User: Here is a 63-residue minibinder designed against the acyl-CoA thioesterase YciA. How does it sit?

Target: MTLLDTDLDDVPAPQGQLSLKLLASRQDTNVYGDISGGWLVNQMDQAAELAAGREAGGRTATVAIEAMDFLSPVRVGSVVSVYTQLKEVGHSSMTIDVEVWVRAPHERHSDERQKVTEARFVMVALDDNGRIRAVHG

Starting design: SKNILVEADIVPLSGGGYLALFLFSDKNDPNAPTKVDKVMYVIFKTKKDAEEYVKKVVEEAKQ

Computed backbone of the complex, before any changes:
Amino acid sequence: MTLLDTDLDDVPAPQGQLSLKLLASRQDTNVYGDISGGWLVNQMDQAAELAAGREAGGRTATVAIEAMDFLSPVRVGSVVSVYTQLKEVGHSSMTIDVEVWVRAPHERHSDERQKVTEARFVMVALDDNGRIRAVHG
Amino acid sequence: SKNILVEADIVPLSGGGYLALFLFSDKNDPNAPTKVDKVMYVIFKTKKDAEEYVKKVVEEAKQ
Repeated sequence: MTLLDTDLDDVPAPQGQLSLKLLASRQDTNVYGDISGGWLVNQMDQAAELAAGREAGGRTATVAIEAMDFLSPVRVGSVVSVYTQLKEVGHSSMTIDVEVWVRAPHERHSDERQKVTEARFVMVALDDNGRIRAVHG
Repeated sequence: SKNILVEADIVPLSGGGYLALFLFSDKNDPNAPTKVDKVMYVIFKTKKDAEEYVKKVVEEAKQ
């Protein structure tokens, strides 16, 4: 009799690599006292730039953000983790999936993380003059 | 049915450009206004244009 171990496949987990980890503060709140969507998108954009910059070996720019969803509000004091995953490399472009996961400020266990925001970033590689160039050129 | 504007922001983007971001809640959502039901965004080359657009959208949402 063979027992199947499926515990690892059942646990929701972030996709990609951890790019940023920080504490959400009250100066970044919306009118309802939750962390603003704009602050979250700014962190996601910085994470996408880091991932794209590593792939392109240089400057990059955000040209589109697609499939942006805000799944849950984020409370002040949350531990915010931003994950990036390079999905596609075109001639001059890079498609990067970005996920924001939080652990709430009163949670005692790290396995109670949840995904709160996600989007797809389209980045392009730039040369030193700000002109679009081949990613690996 | 009318949505509640939860948040309007201008987000600077890498390499330049500005994202005008608008988050809405459906007023009939039992989790309103904290649940975001709709996202609208527009990218502008200049901050001034993004600011003008945000001002317009915010003003219209009050009506």

Reply: All structures and outcomes here come from a structural model, so they are plausible predictions that no experiment has verified.

The binder lays three strands against the target. On the first, E7 and D9 hydrogen-bond to the backbone of the target's G37–G38 stretch, V11 rests on target G38, V41 and N42, and L13 meets target D45 and T62. The other two strands, with a neighbouring loop, cover a greasy patch formed by target I65, M68 and F70. This design is our first template, and mutations always refer to the binder.

User: Would E7L/V11L/L23G be considered an affinity-maturing change?

Reply: No, predicted affinity erodes sharply, and the mutant has no reliable placement. L7 cannot make E7's hydrogen bonds, L11 adds bulk against the target's helix, and G23 removes a side chain that covers target F70. Any of these could be responsible.

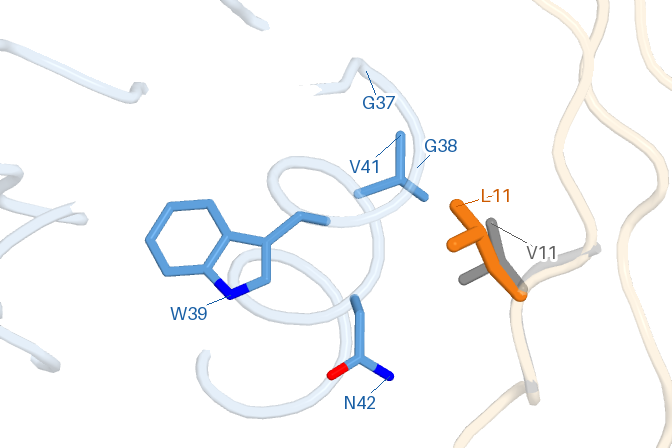
V11L beside target G38, V41 and N42, with the old side chain gray, the new one orange and target residues blue. Only one of the repeated predictions is pictured each time, with dashes for its possible hydrogen bonds; the text counts only contacts that most of the models share.

User: Estimate whether L19M/P33D improves, impairs, or maintains predicted binding.

Reply: It is predicted to impair binding severely, leaving the docking uncertain. In the template, L19 touches target V41 and I65, and P33 lies against target Y32. Methionine is floppier and aspartate replaces a rigid ring with a charge, so both contacts may suffer.

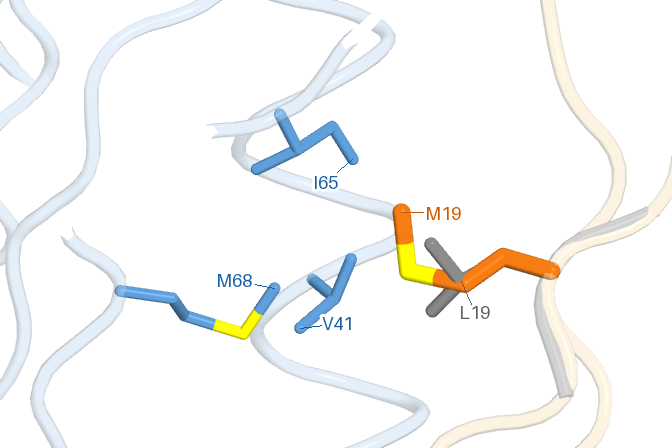
L19M with target V41, I65 and M68.

User: Determine whether binding rises after L13Y/T34I.

Reply: No, predicted binding falls steeply, and no convincing complex emerges. Binder T34 only grazes the target, whereas L13 sits against target D45 and T62, where a tyrosine ring may not fit.

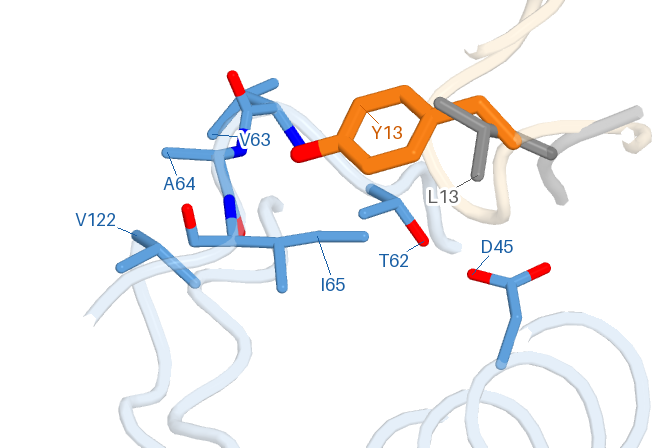
L13Y with target D45, T62 and V63.

User: Would I4V/L23Y mature affinity?

Reply: No, modelled affinity drops a long way, with no dependable binding mode. Binder I4 hardly reaches target Y32, but L23 presses on target F70. Tyrosine could crowd that spot, though its effect isn't isolated.

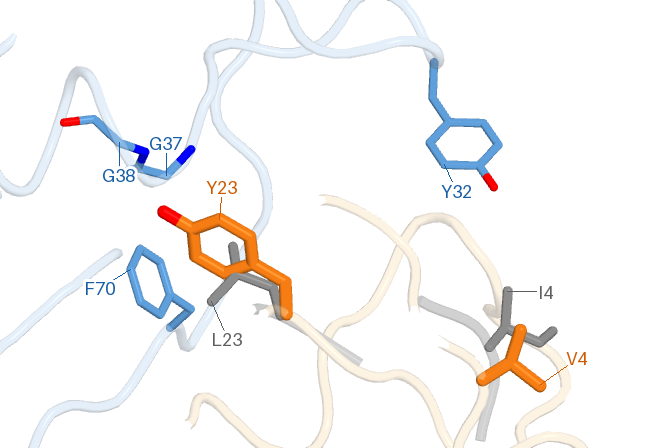
L23Y and I4V with target Y32, G37 and F70.

User: Is E7L/V36F/Y41K expected to improve, impair, or maintain binding?

Reply: It is expected to impair binding badly, and the model cannot settle on a pose. The mutant gives up E7's hydrogen bonding, enlarges a side chain touching target F70, and puts a charge where Y41 covers target I65 and M68.

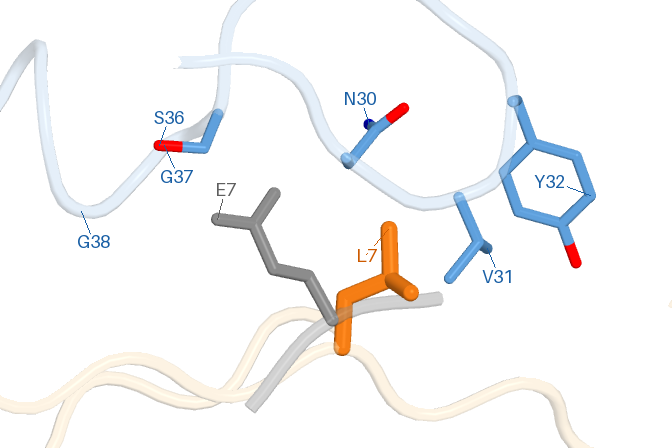
E7L with target S36, G37 and G38.

User: Does binding rise after S14E/I43F?

Reply: No, it is predicted to fall heavily, with the placement unresolved. Binder S14 lies by target D45 and E49, which could repel a glutamate. Phenylalanine may also be too large where I43 meets target V63 and A64.

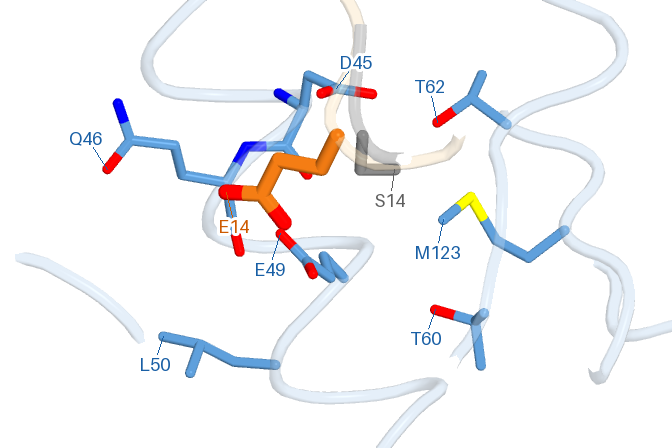
S14E with target D45, E49 and T62.

User: Would L23V/Y41L count as affinity-maturing?

Reply: Yes, predicted affinity improves, and this mutant becomes the template. V23 still touches target F70. L41 stays on target I65 and M68 but lacks tyrosine's hydrogen bond to the I65 backbone, so that bond appears dispensable. Binder L21 also shifts from target M68 to F70. Smaller side chains may let the sheet settle more comfortably.

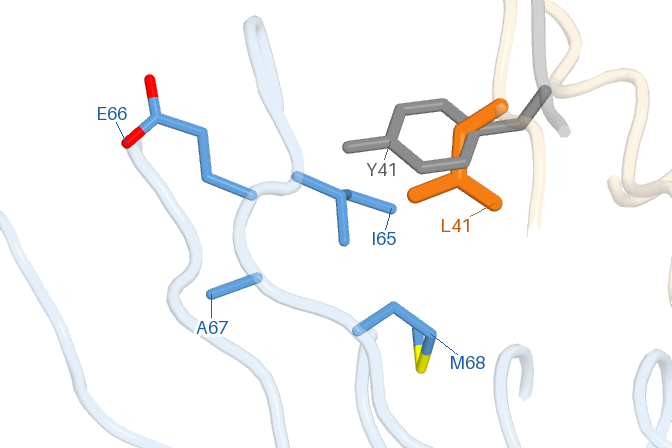
Y41L with target I65 and M68.

User: Estimate the effect of E7Q/D9E/L41V on binding.

Reply: It likely impairs modelled binding greatly, and no trustworthy pose remains. The template's E7 bonds to target N30 and the G37–G38 backbone, and D9 bonds to the G38 backbone. Removing one charge and lengthening the other side chain could upset this network, while valine shortens the reach toward target I65 and M68.

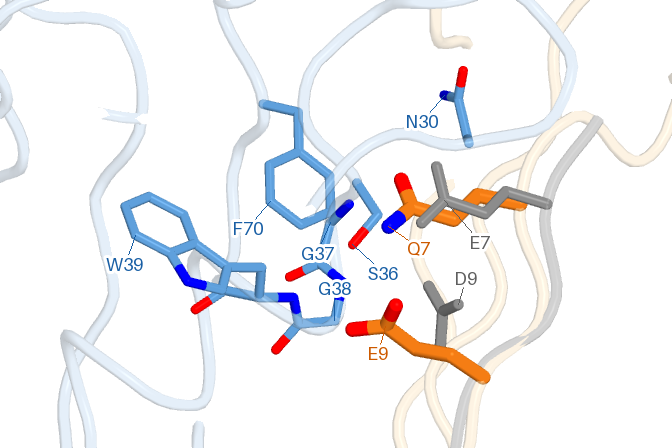
D9E and E7Q with target N30, G37 and G38.

User: Determine whether binding rises after D9E/L41R/T46D.

Reply: No, computed binding falls a long way, without a clear docking position. Binder T46 has no lasting target contact. Likelier causes are E9 overshooting the target's G38 backbone, or R41 bringing charge to target I65 and M68.

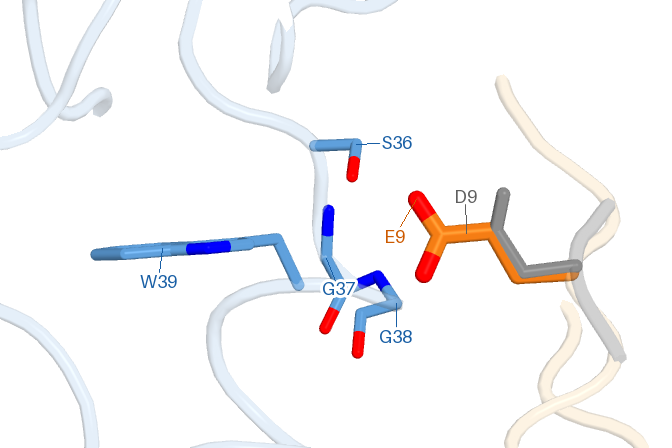
D9E with target S36, G37 and G38.

User: Would P12K/L13Y be an affinity-maturing change?

Reply: No, expected affinity erodes severely, and the binder's position is uncertain. Binder P12 merely brushes target N42 and D45. Both L13Y mutants fare poorly, suggesting limited room near target T62, though each carries another mutation.

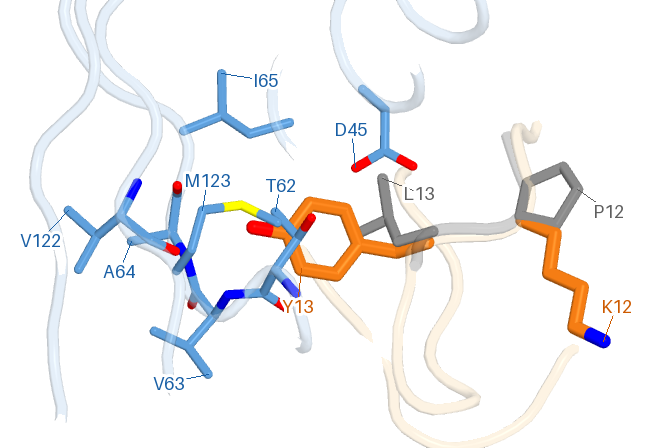
L13Y and P12K with target D45, T62 and V63.

User: Is V23L/L41A/Y53F expected to improve, impair, or maintain binding?

Reply: It is predicted to improve binding, and this mutant is the new template. The restored L23 lies on target F70, while A41 leaves target I65 and scarcely reaches M68. Binder L21 regains target M68, and binder T34 replaces P33 against target Y32. F53, in the binder's helix, makes no steady target contact. Position 41 apparently needs little bulk, but no single mutation can take the credit.

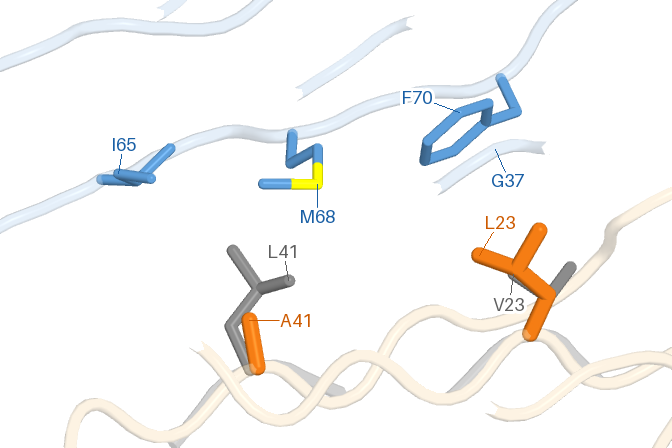
V23L and L41A with target I65, M68 and F70.

User: Does binding rise after V11H/V39Y?

Reply: No, predicted binding falls sharply, with no credible pose. V11 fits against target G38, V41 and N42, and V39 against target M68 and F70. Larger, more polar rings may hold the surfaces apart.

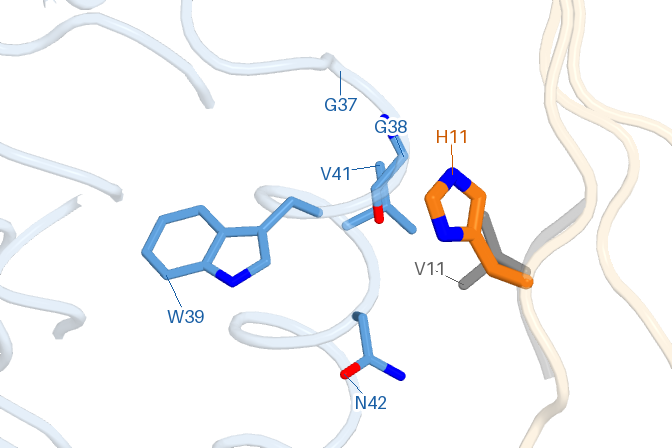
V11H with target G38, V41 and N42.

User: Would L23V/T34V be considered affinity-maturing?

Reply: No, modelled affinity erodes greatly, although V23 and V34 keep the contacts with target F70 and Y32. Elsewhere, binder V6 leaves target Y32 and binder E7 loses its hydrogen bond to target N30. Valine at 23 appears in an earlier improvement, so the cause may be T34V, or trimming position 23 when 41 is already small.

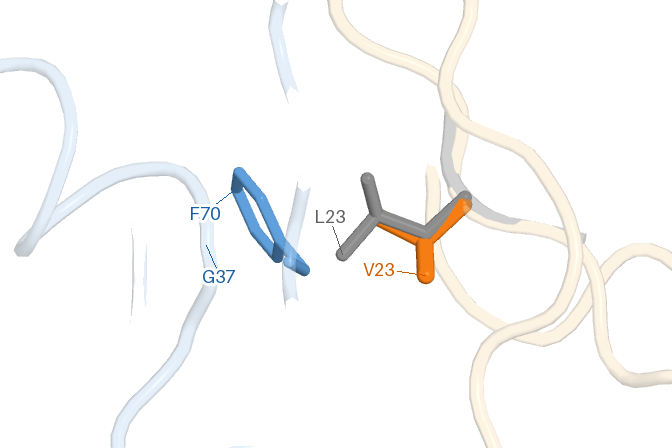
L23V with target G37 and F70.

User: Estimate whether P12S/L19H/T34I improves, impairs, or maintains predicted binding.

Reply: It is expected to impair binding severely, and the complex is poorly defined. Histidine brings polarity to L19's contact with target I65, isoleucine removes T34's hydroxyl beside target Y32, and serine may loosen the binder's first strand.

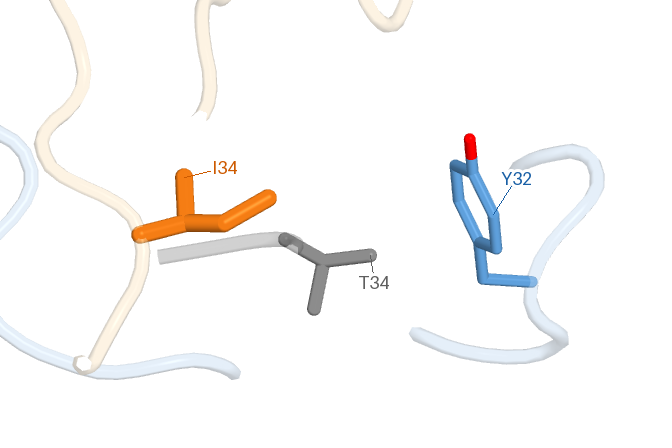
T34I with target Y32.

User: Determine whether binding rises after S14R/G15V.

Reply: No, it is predicted to fall steeply. R14 forms a salt bridge with target E49, and V15 touches target A61. However, serine's side-chain hydrogen bond to target D45 disappears, as does the backbone pairing with target T62, and binder V11 slips off target V41. The small residues may give this loop a shape worth more than the new contacts.

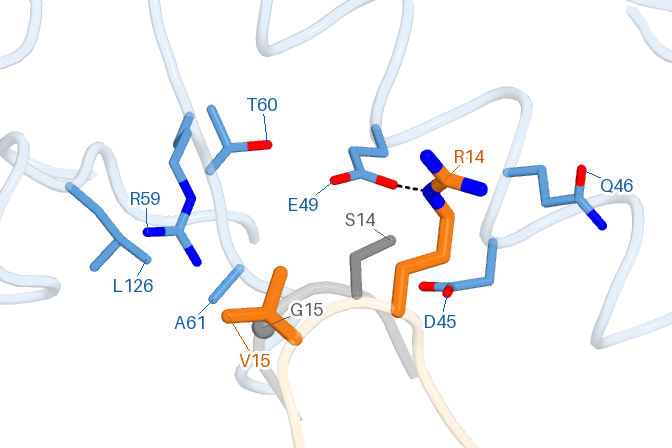
S14R and G15V with target D45, E49 and A61.

User: Would D9V/V11I/G15N mature affinity?

Reply: No, predicted affinity erodes heavily. N15 adds hydrogen bonds to target E49, R59 and the T60 backbone, and I11 keeps valine's contacts. But V9 cannot bond to the target's G38 backbone, binder E7 loses target N30, and binder S14 no longer pairs with target T62. Those losses seem to outweigh the gains.

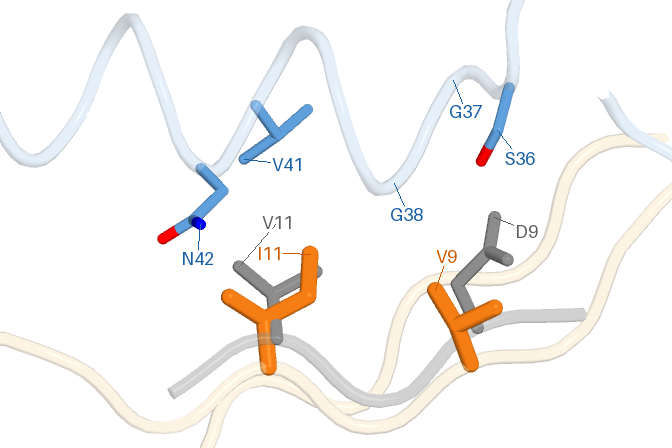
V11I and D9V with target G38, V41 and N42.

User: Which design comes out best, and what does this target want?

Reply: The best is the V23L/L41A/Y53F mutant, which amounts to Y41A/Y53F relative to the start. It is predicted to bind far better than the starting design, with a confidently modelled interface.

Final design: SKNILVEADIVPLSGGGYLALFLFSDKNDPNAPTKVDKVMAVIFKTKKDAEEFVKKVVEEAKQ

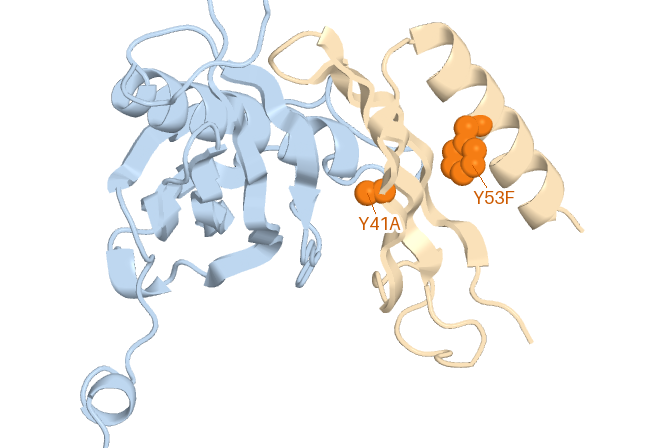
The final complex, with the target pale blue, the binder pale orange and side chains that differ from the start as orange spheres.

The predictions favor polar anchors along the binder's first strand and adjoining loop: E7 for target N30 and G37, D9 for the target's G38 backbone, and a small S14, followed by G15, for target D45 and T62. Between these, V11 and L13 supply modest nonpolar side chains.

Over target I65, M68 and F70, they favor aliphatic residues at binder positions 19, 21, 23, 36 and 39, with I43 on target A64. Binder V6 and T34 hold target Y32, and position 41 does best as alanine in the combinations tried.

They disfavor new aromatic rings at these contacts, charge on the greasy patch, and trading the anchors for extra contacts. Since every mutant combines mutations, these preferences remain inferences.